The target was a NadR/Ttd14 AAA domain-containing protein: MSCEKFYVITGASGAGKSTLLNALGERGISVMPEAALSIVQEQESSDGTRLPGTDLQAFMNAVMERNIRACEAAKSLPPPVFFDRGMPERIAHMKRLSLDRNPAYVEASQARRYANTVFVAEPWPEIYVCDQWRRAPFARAARSFEPTVLAYVDEGYTTCVLPKVSVERRVAFILAHVRRLRAGEAA

The starting binder was a nanobody: EVQLVESGGGLVQPGGSLRLSCAASGFGHFGNGNIHWVRRAPGKGEELVARINLLTEFTYYADSVKGRFTISADISKNTAYLQMNSLRVEDTAVYYCARVTVRVDYSGTPHYSEHWGQGTLVTVSS

The two are predicted to dock like this:
Amino acid sequence: MSCEKFYVITGASGAGKSTLLNALGERGISVMPEAALSIVQEQESSDGTRLPGTDLQAFMNAVMERNIRACEAAKSLPPPVFFDRGMPERIAHMKRLSLDRNPAYVEASQARRYANTVFVAEPWPEIYVCDQWRRAPFARAARSFEPTVLAYVDEGYTTCVLPKVSVERRVAFILAHVRRLRAGEAA
Amino acid sequence: EVQLVESGGGLVQPGGSLRLSCAASGFGHFGNGNIHWVRRAPGKGEELVARINLLTEFTYYADSVKGRFTISADISKNTAYLQMNSLRVEDTAVYYCARVTVRVDYSGTPHYSEHWGQGTLVTVSS
């Protein structure tokens, strides 16, 4: 079942994605949070062990299951709903890490389609910063971009690269694109 | 503080038309969030009739009104509209305008902020 009201925003770490998603949410647009960060926060606050450094398989399972639940929960939100990353890149990441991939996860990603256009934030060295949450060098963060994009292309999505501009202009870019897709649909 | 005032209700014959207005005041970012039109008919619960997202222009219509009702907004006037055509007796209800925003926390739990008008009566009868 295709969900033409659920848009993914993804891309390189440190490329302004979180700032953009926050700006959309501040404008009253429905935004689902990044599943991996949510799992980390929940496990740390409950002394849980499903963390990347402790039990990577359980962590990735929890992240994927959170993405699946997020799609179900999003049905009750006013559309459009924007997701901070999506299922295709989780499955591809499990494969690259040689982790077990429950066949139900692959089925869920194939059955629960996002909107065909996926917005991607490419590596952007001029704004990349290391801080308490982002310790990796820019080069490592940039290496994840192509595999992330390919994960969506391999599942039949079309990617739309976000311009390297202010967050306000990025919001306008997304809204103009979404309005055009909607207008074409109504024709 | 946001205040919503509905107007344009009244008595109309079947097949007629009415245009409801929802005027917002108290400012902030009226152009953010969603406008809902909700109706309550005698003996029935609340029905979401139409919704528009003011930024993306995504719309929703209940099956009972599709093709007959059109929701729109004029952001410059802080006003949303519901154009109701081909009215039927079954459309008789009090119509409420609401402005709704949602924030989803890190656990995925939605938190709604809602502001409602007082309603305007639409009566469709011969």

The site joined the target's Arg27 to Gln41 stretch, its proline-rich Ser76 to Pro80 segment, and a helix bearing Leu175, Arg179 and Arg182. Numbering runs sequentially along each chain, without an antibody scheme. All structures and binding outcomes were computed predictions, not measurements.

Round 1 changed the binder's phenylalanine 58 to isoleucine and serine 107 to arginine. In CDR2, Phe58 lay against target Lys5, Pro79, Pro80, Val178 and Arg182; in CDR3, Ser107 grazed Glu42 and Arg66. The model judged binding far less likely. It found no reliable placement, perhaps because the ring was lost or the arginine repelled target Arg66.

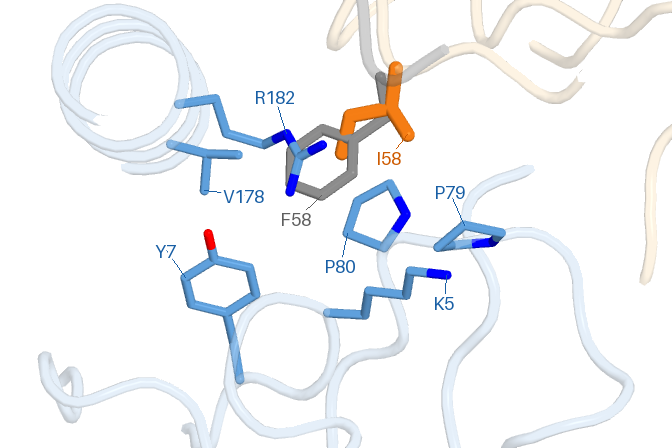
Phenylalanine 58 (gray) to isoleucine (orange), with target residues including Pro79, Pro80 and Arg182 in blue. Dashes in these pictures mark polar contacts in a single prediction; the text follows the consensus of the predictions, so the two can differ.

Round 2 tried leucine 55 to isoleucine in CDR2 and tyrosine 106 to glutamine in CDR3. Leu55 touched target Arg27, Ile29 and Leu175, and Tyr106 touched Gln41; their backbones hydrogen-bonded to Arg179 and Ser38, respectively. Predicted binding was about as likely as for the reference, the best design so far, which stayed. Gln106 added a hydrogen bond to Ser38, possibly offsetting losses that included Ile55's packing against Arg27 and Leu175.

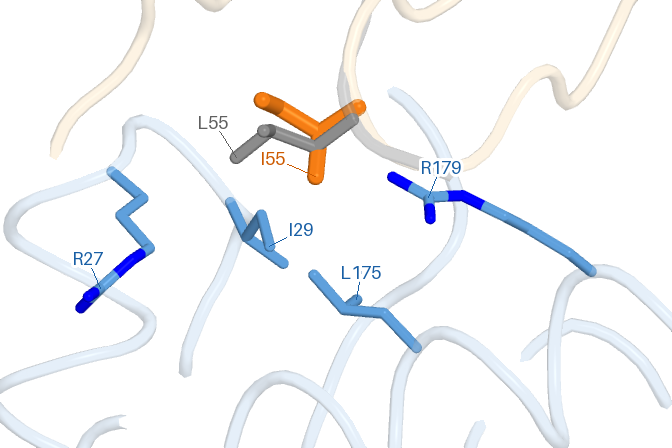
Leucine 55 to isoleucine, beside target Arg27, Ile29, Leu175 and Arg179.

Round 3 paired leucine 55 to isoleucine with glycine 33 to glutamate. Gly33, in CDR1, shared a backbone hydrogen bond with target Arg27. By the model, this variant was far less likely to bind, and its position was uncertain. Since Ile55 had been tolerated earlier, position 33 may have lacked room for a side chain.

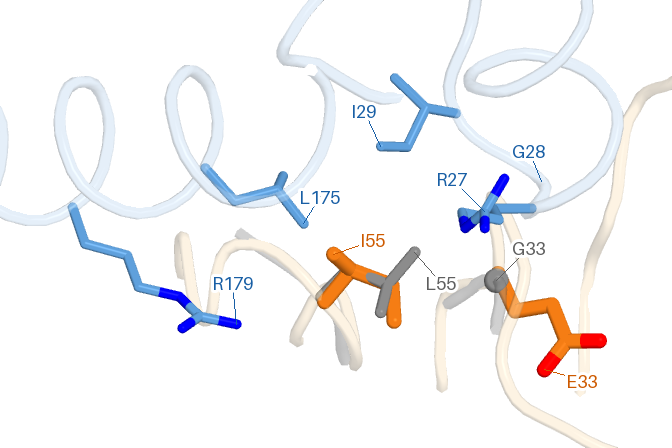
Leucine 55 to isoleucine and glycine 33 to glutamate, overlaid on the reference pose near target Arg27, Gly28 and Ile29.

Round 4 made asparagine 34 to methionine in CDR1 and tyrosine 112 to serine in CDR3. Asn34 brushed target Gly28, Pro78 and Pro79, while Tyr112 rested on Pro78 and hydrogen-bonded to Ser76's backbone. Binding became far less likely in the model. No dependable complex emerged; crowding at 34 or losing the ring could have been responsible.

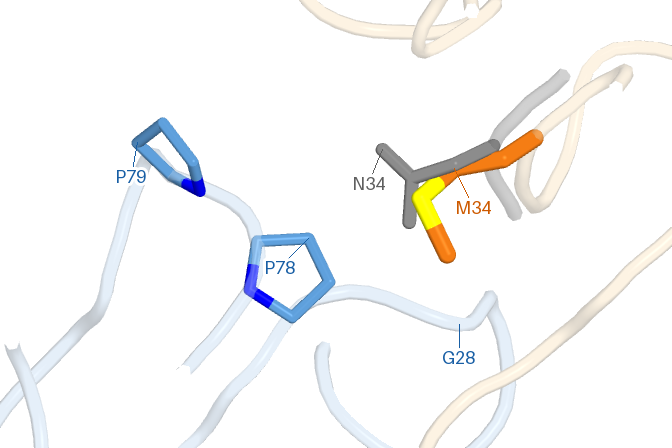
Asparagine 34 to methionine, near target Gly28, Pro78 and Pro79.

Round 5 combined glutamate 57 to glutamine with serine 107 to glycine. Glu57, in CDR2, bonded through its backbone to target Arg182, and Ser107 skimmed Glu42 and Arg66. The model rated the pair far less likely to bind. It settled on no clear arrangement, which the old contacts did not readily explain.

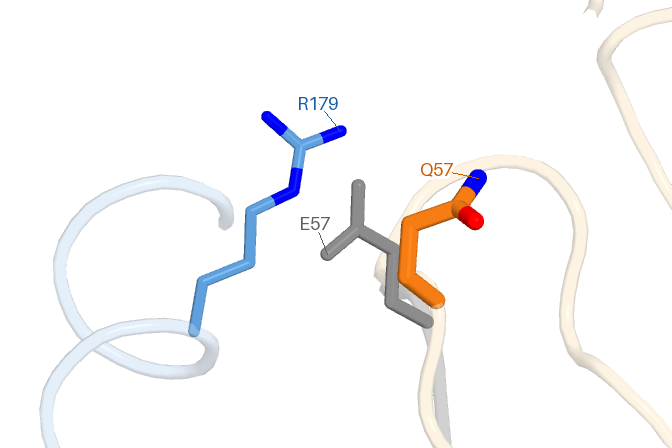
Glutamate 57 to glutamine, overlaid on the reference pose beside target Arg179.

Round 6 introduced asparagine 34 to tyrosine and, in CDR3, threonine 101 to histidine. Both original residues lightly touched target Gly28. The computed likelihood of binding fell sharply. No trustworthy pose remained, possibly because the rings overfilled a tight space.

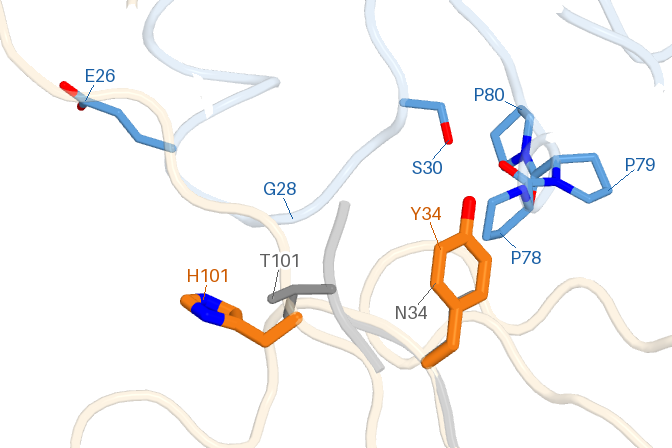
Asparagine 34 to tyrosine and threonine 101 to histidine, overlaid on the reference pose near target Gly28, Pro78 and Pro79.

Round 7 changed asparagine 32 to serine in CDR1 and arginine 51 to glutamine in CDR2. Asn32 leaned on target Arg27, and Arg51 just reached Pro78 and Pro79. This pair was far less likely to bind, by the model. Without a reliable structure, the cause stayed unclear.

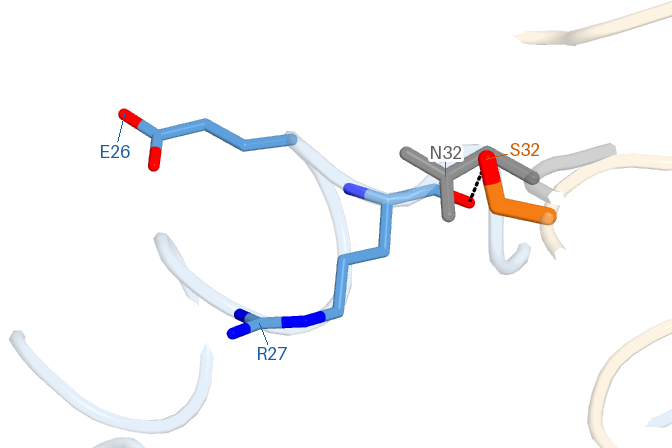
Asparagine 32 to serine, beside target Glu26 and Arg27.

Round 8 tested phenylalanine 58 to tyrosine and tyrosine 106 to proline, altering the rings against target Pro79 and Gln41, respectively. The modelled chance of binding hardly moved, and the reference stood. Tyr58 kept most of the packing and hydrogen-bonded to target Tyr7 and Glu4's backbone. Pro106 held Ser38 but lost Gln41, so gains and losses may have cancelled.

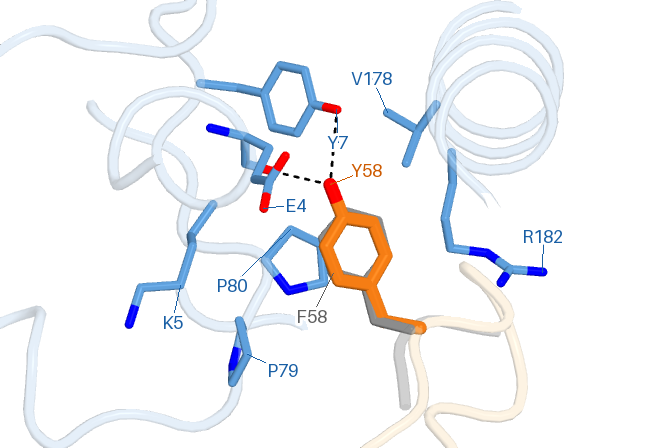
Phenylalanine 58 to tyrosine, among target Glu4, Tyr7, Pro79 and Pro80.

Round 9 brought aspartate 105 to arginine and tyrosine 112 to valine, both in CDR3. Asp105 grazed target Pro33, while Tyr112 met Ser76 and Pro78. The model found binding much less likely. It could not place the binder firmly, again hinting that the ring at 112 mattered, although the charge reversal could also have contributed.

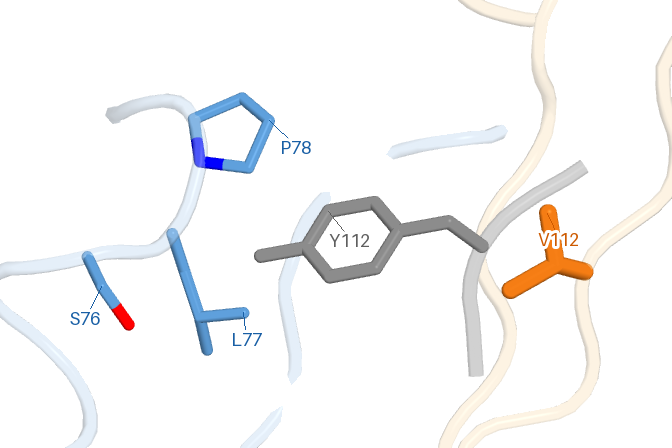
Tyrosine 112 to valine, near target Ser76, Leu77 and Pro78.

Round 10 made valine 104 to isoleucine and tyrosine 112 to phenylalanine. Val104, in CDR3, contacted target Met32 and Leu77, near Tyr112's partners Ser76 and Pro78. Binding was predicted to be about equally likely, and neither mutation was kept. Ile104 additionally reached target Ser30 and Val31. Phe112 retained Pro78 without the Ser76 bond, suggesting that the hydroxyl was dispensable here.

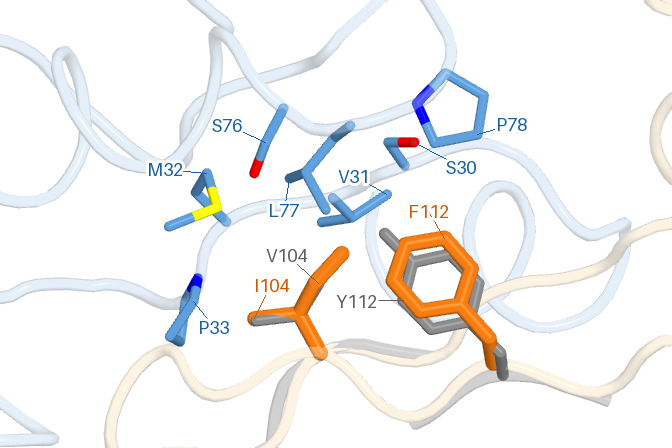
Valine 104 to isoleucine and tyrosine 112 to phenylalanine, with target Met32, Leu77 and Pro78.

Round 11 tried asparagine 53 to glutamine and tyrosine 106 to leucine. Asn53, in CDR2, touched target Pro80; Tyr106 engaged Ser38 and Gln41. The variant was far more likely to bind, by the model, and became the reference. Gln53 stayed on Pro80, while Leu106 nestled against target Pro33, Leu37, Ser38 and Gln41, although binder Gly33 lost its bond to Arg27. Leucine may have fitted this partly nonpolar patch better, but neither mutation was tested alone.

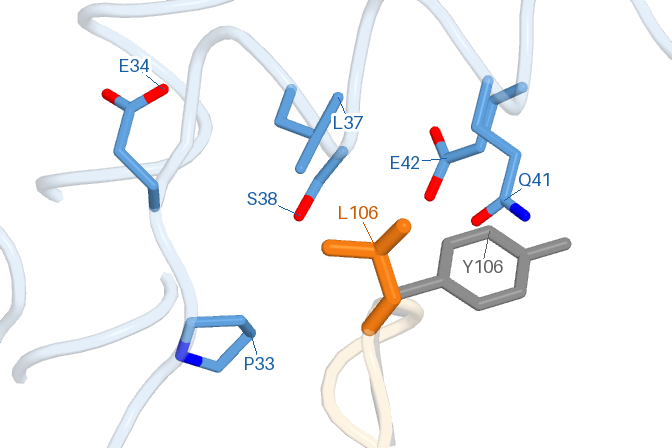
Tyrosine 106 to leucine, among target Pro33, Leu37, Ser38 and Gln41.

Round 12 combined leucine 55 to tryptophan with glycine 108 to phenylalanine. Leu55 sat against target Arg27, Ile29 and Leu175, while Gly108, in CDR3, scarcely reached Pro33. The model made binding more likely, and both were carried forward. Trp55 kept leucine's partners, and Phe108 covered target Met32, Pro33, Ser38, Arg66 and Ala70. CDR1 also regained its Arg27 bond and added one to Glu26. The rings plausibly helped by burying more surface.

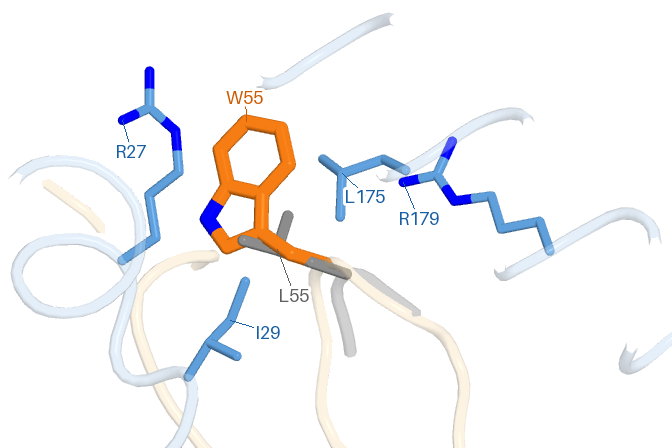
Leucine 55 to tryptophan, beside target Arg27, Ile29, Leu175 and Arg179.

Round 13 changed glycine 31 to glutamine and glycine 33 to tyrosine in CDR1. Gly31 brushed target Arg27, and Gly33 bonded to its backbone. Modelled binding was far less likely. Neither replacement held a lasting target contact, consistent with this loop needing glycine's small size or flexibility.

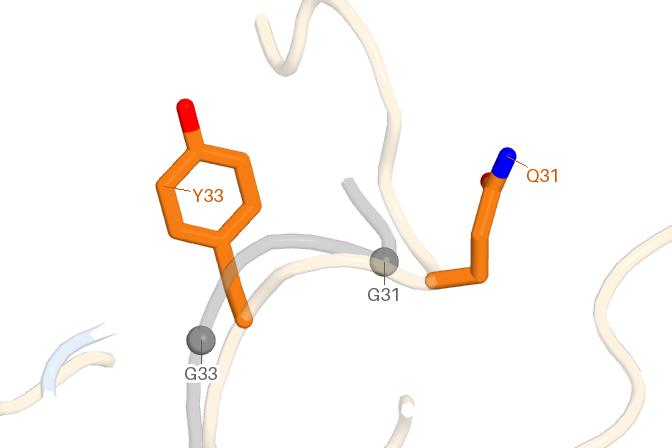
Glycine 31 to glutamine and glycine 33 to tyrosine, with the reference overlaid on the variant's pose.

Round 14 tested arginine 51 to glycine and leucine 106 to arginine. Arg51 by then rested on target Pro78, and Leu106 on Pro33, Leu37 and Gln41. The pair came out more likely to bind in the model and became the reference. Gly51 made no stable contact, while Arg106 kept the Ser38 backbone bond and hydrogen-bonded to Gln41. Binder Glu57 gained a salt bridge to target Arg179, and binder Asn34 and Thr59 bonded to Pro79 and Arg182, respectively. Removing Arg51's bulk may have let the loops settle, though its contribution was not isolated.

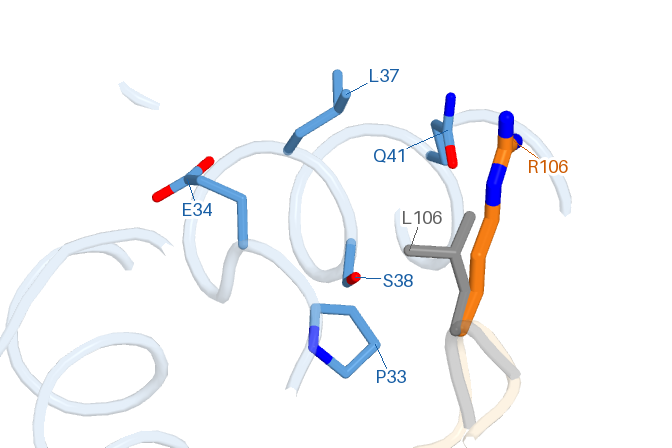
Leucine 106 to arginine, near target Pro33, Leu37, Ser38 and Gln41.

Round 15 paired glutamate 57 to valine with tyrosine 112 to arginine. Glu57 held the salt bridge to target Arg179, and Tyr112 bonded to Ser76. The predicted chance of binding dropped steeply. The binder adopted a different pose, with Val57 grazing target Pro33 and Arg112 grazing Glu26, perhaps because both former anchors were gone.

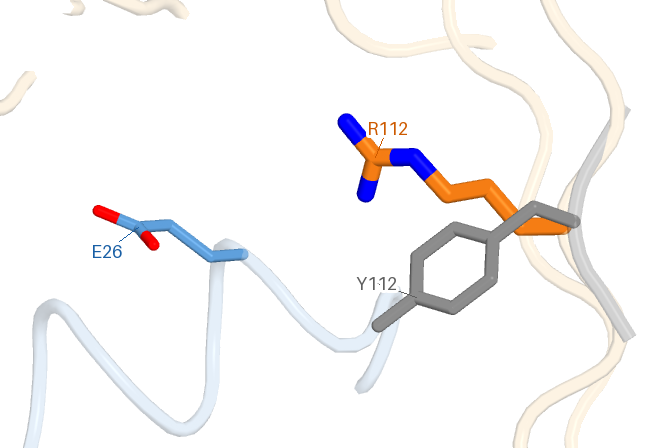
Tyrosine 112 to arginine near target Glu26, with the reference overlaid on the variant's pose.

The best design came from round 14 and carried Gly51, Gln53, Trp55, Arg106 and Phe108. By the model, it was far more likely to bind than the start: EVQLVESGGGLVQPGGSLRLSCAASGFGHFGNGNIHWVRRAPGKGEELVAGIQLWTEFTYYADSVKGRFTISADISKNTAYLQMNSLRVEDTAVYYCARVTVRVDRSFTPHYSEHWGQGTLVTVSS

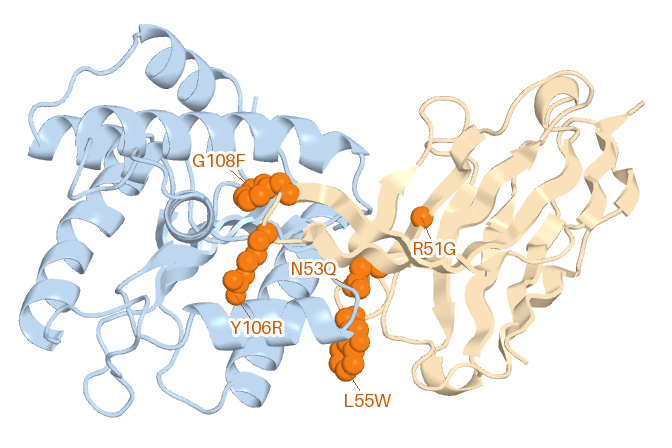
The final complex, with the target pale blue, the binder pale orange and side chains differing from the start as orange spheres.

The predictions favored aromatic binder residues at 58 against target Pro79 and Pro80, at 55 against Arg27 and Leu175, at 108 over Met32 and Pro33, and at 112 beside Ser76. Valine or isoleucine suited 104, against target Leu77. Position 106 accepted varied side chains while keeping its backbone bond to Ser38; predicted gains came with leucine alongside Gln53, then arginine alongside Gly51. Gly33 against target Arg27 and Glu57 near Arg179 appeared worth preserving. The model disfavored variants with bulk at 33 or 34, no ring at 58 or 112, or a replacement for Ser107, though each preference was inferred from paired mutations.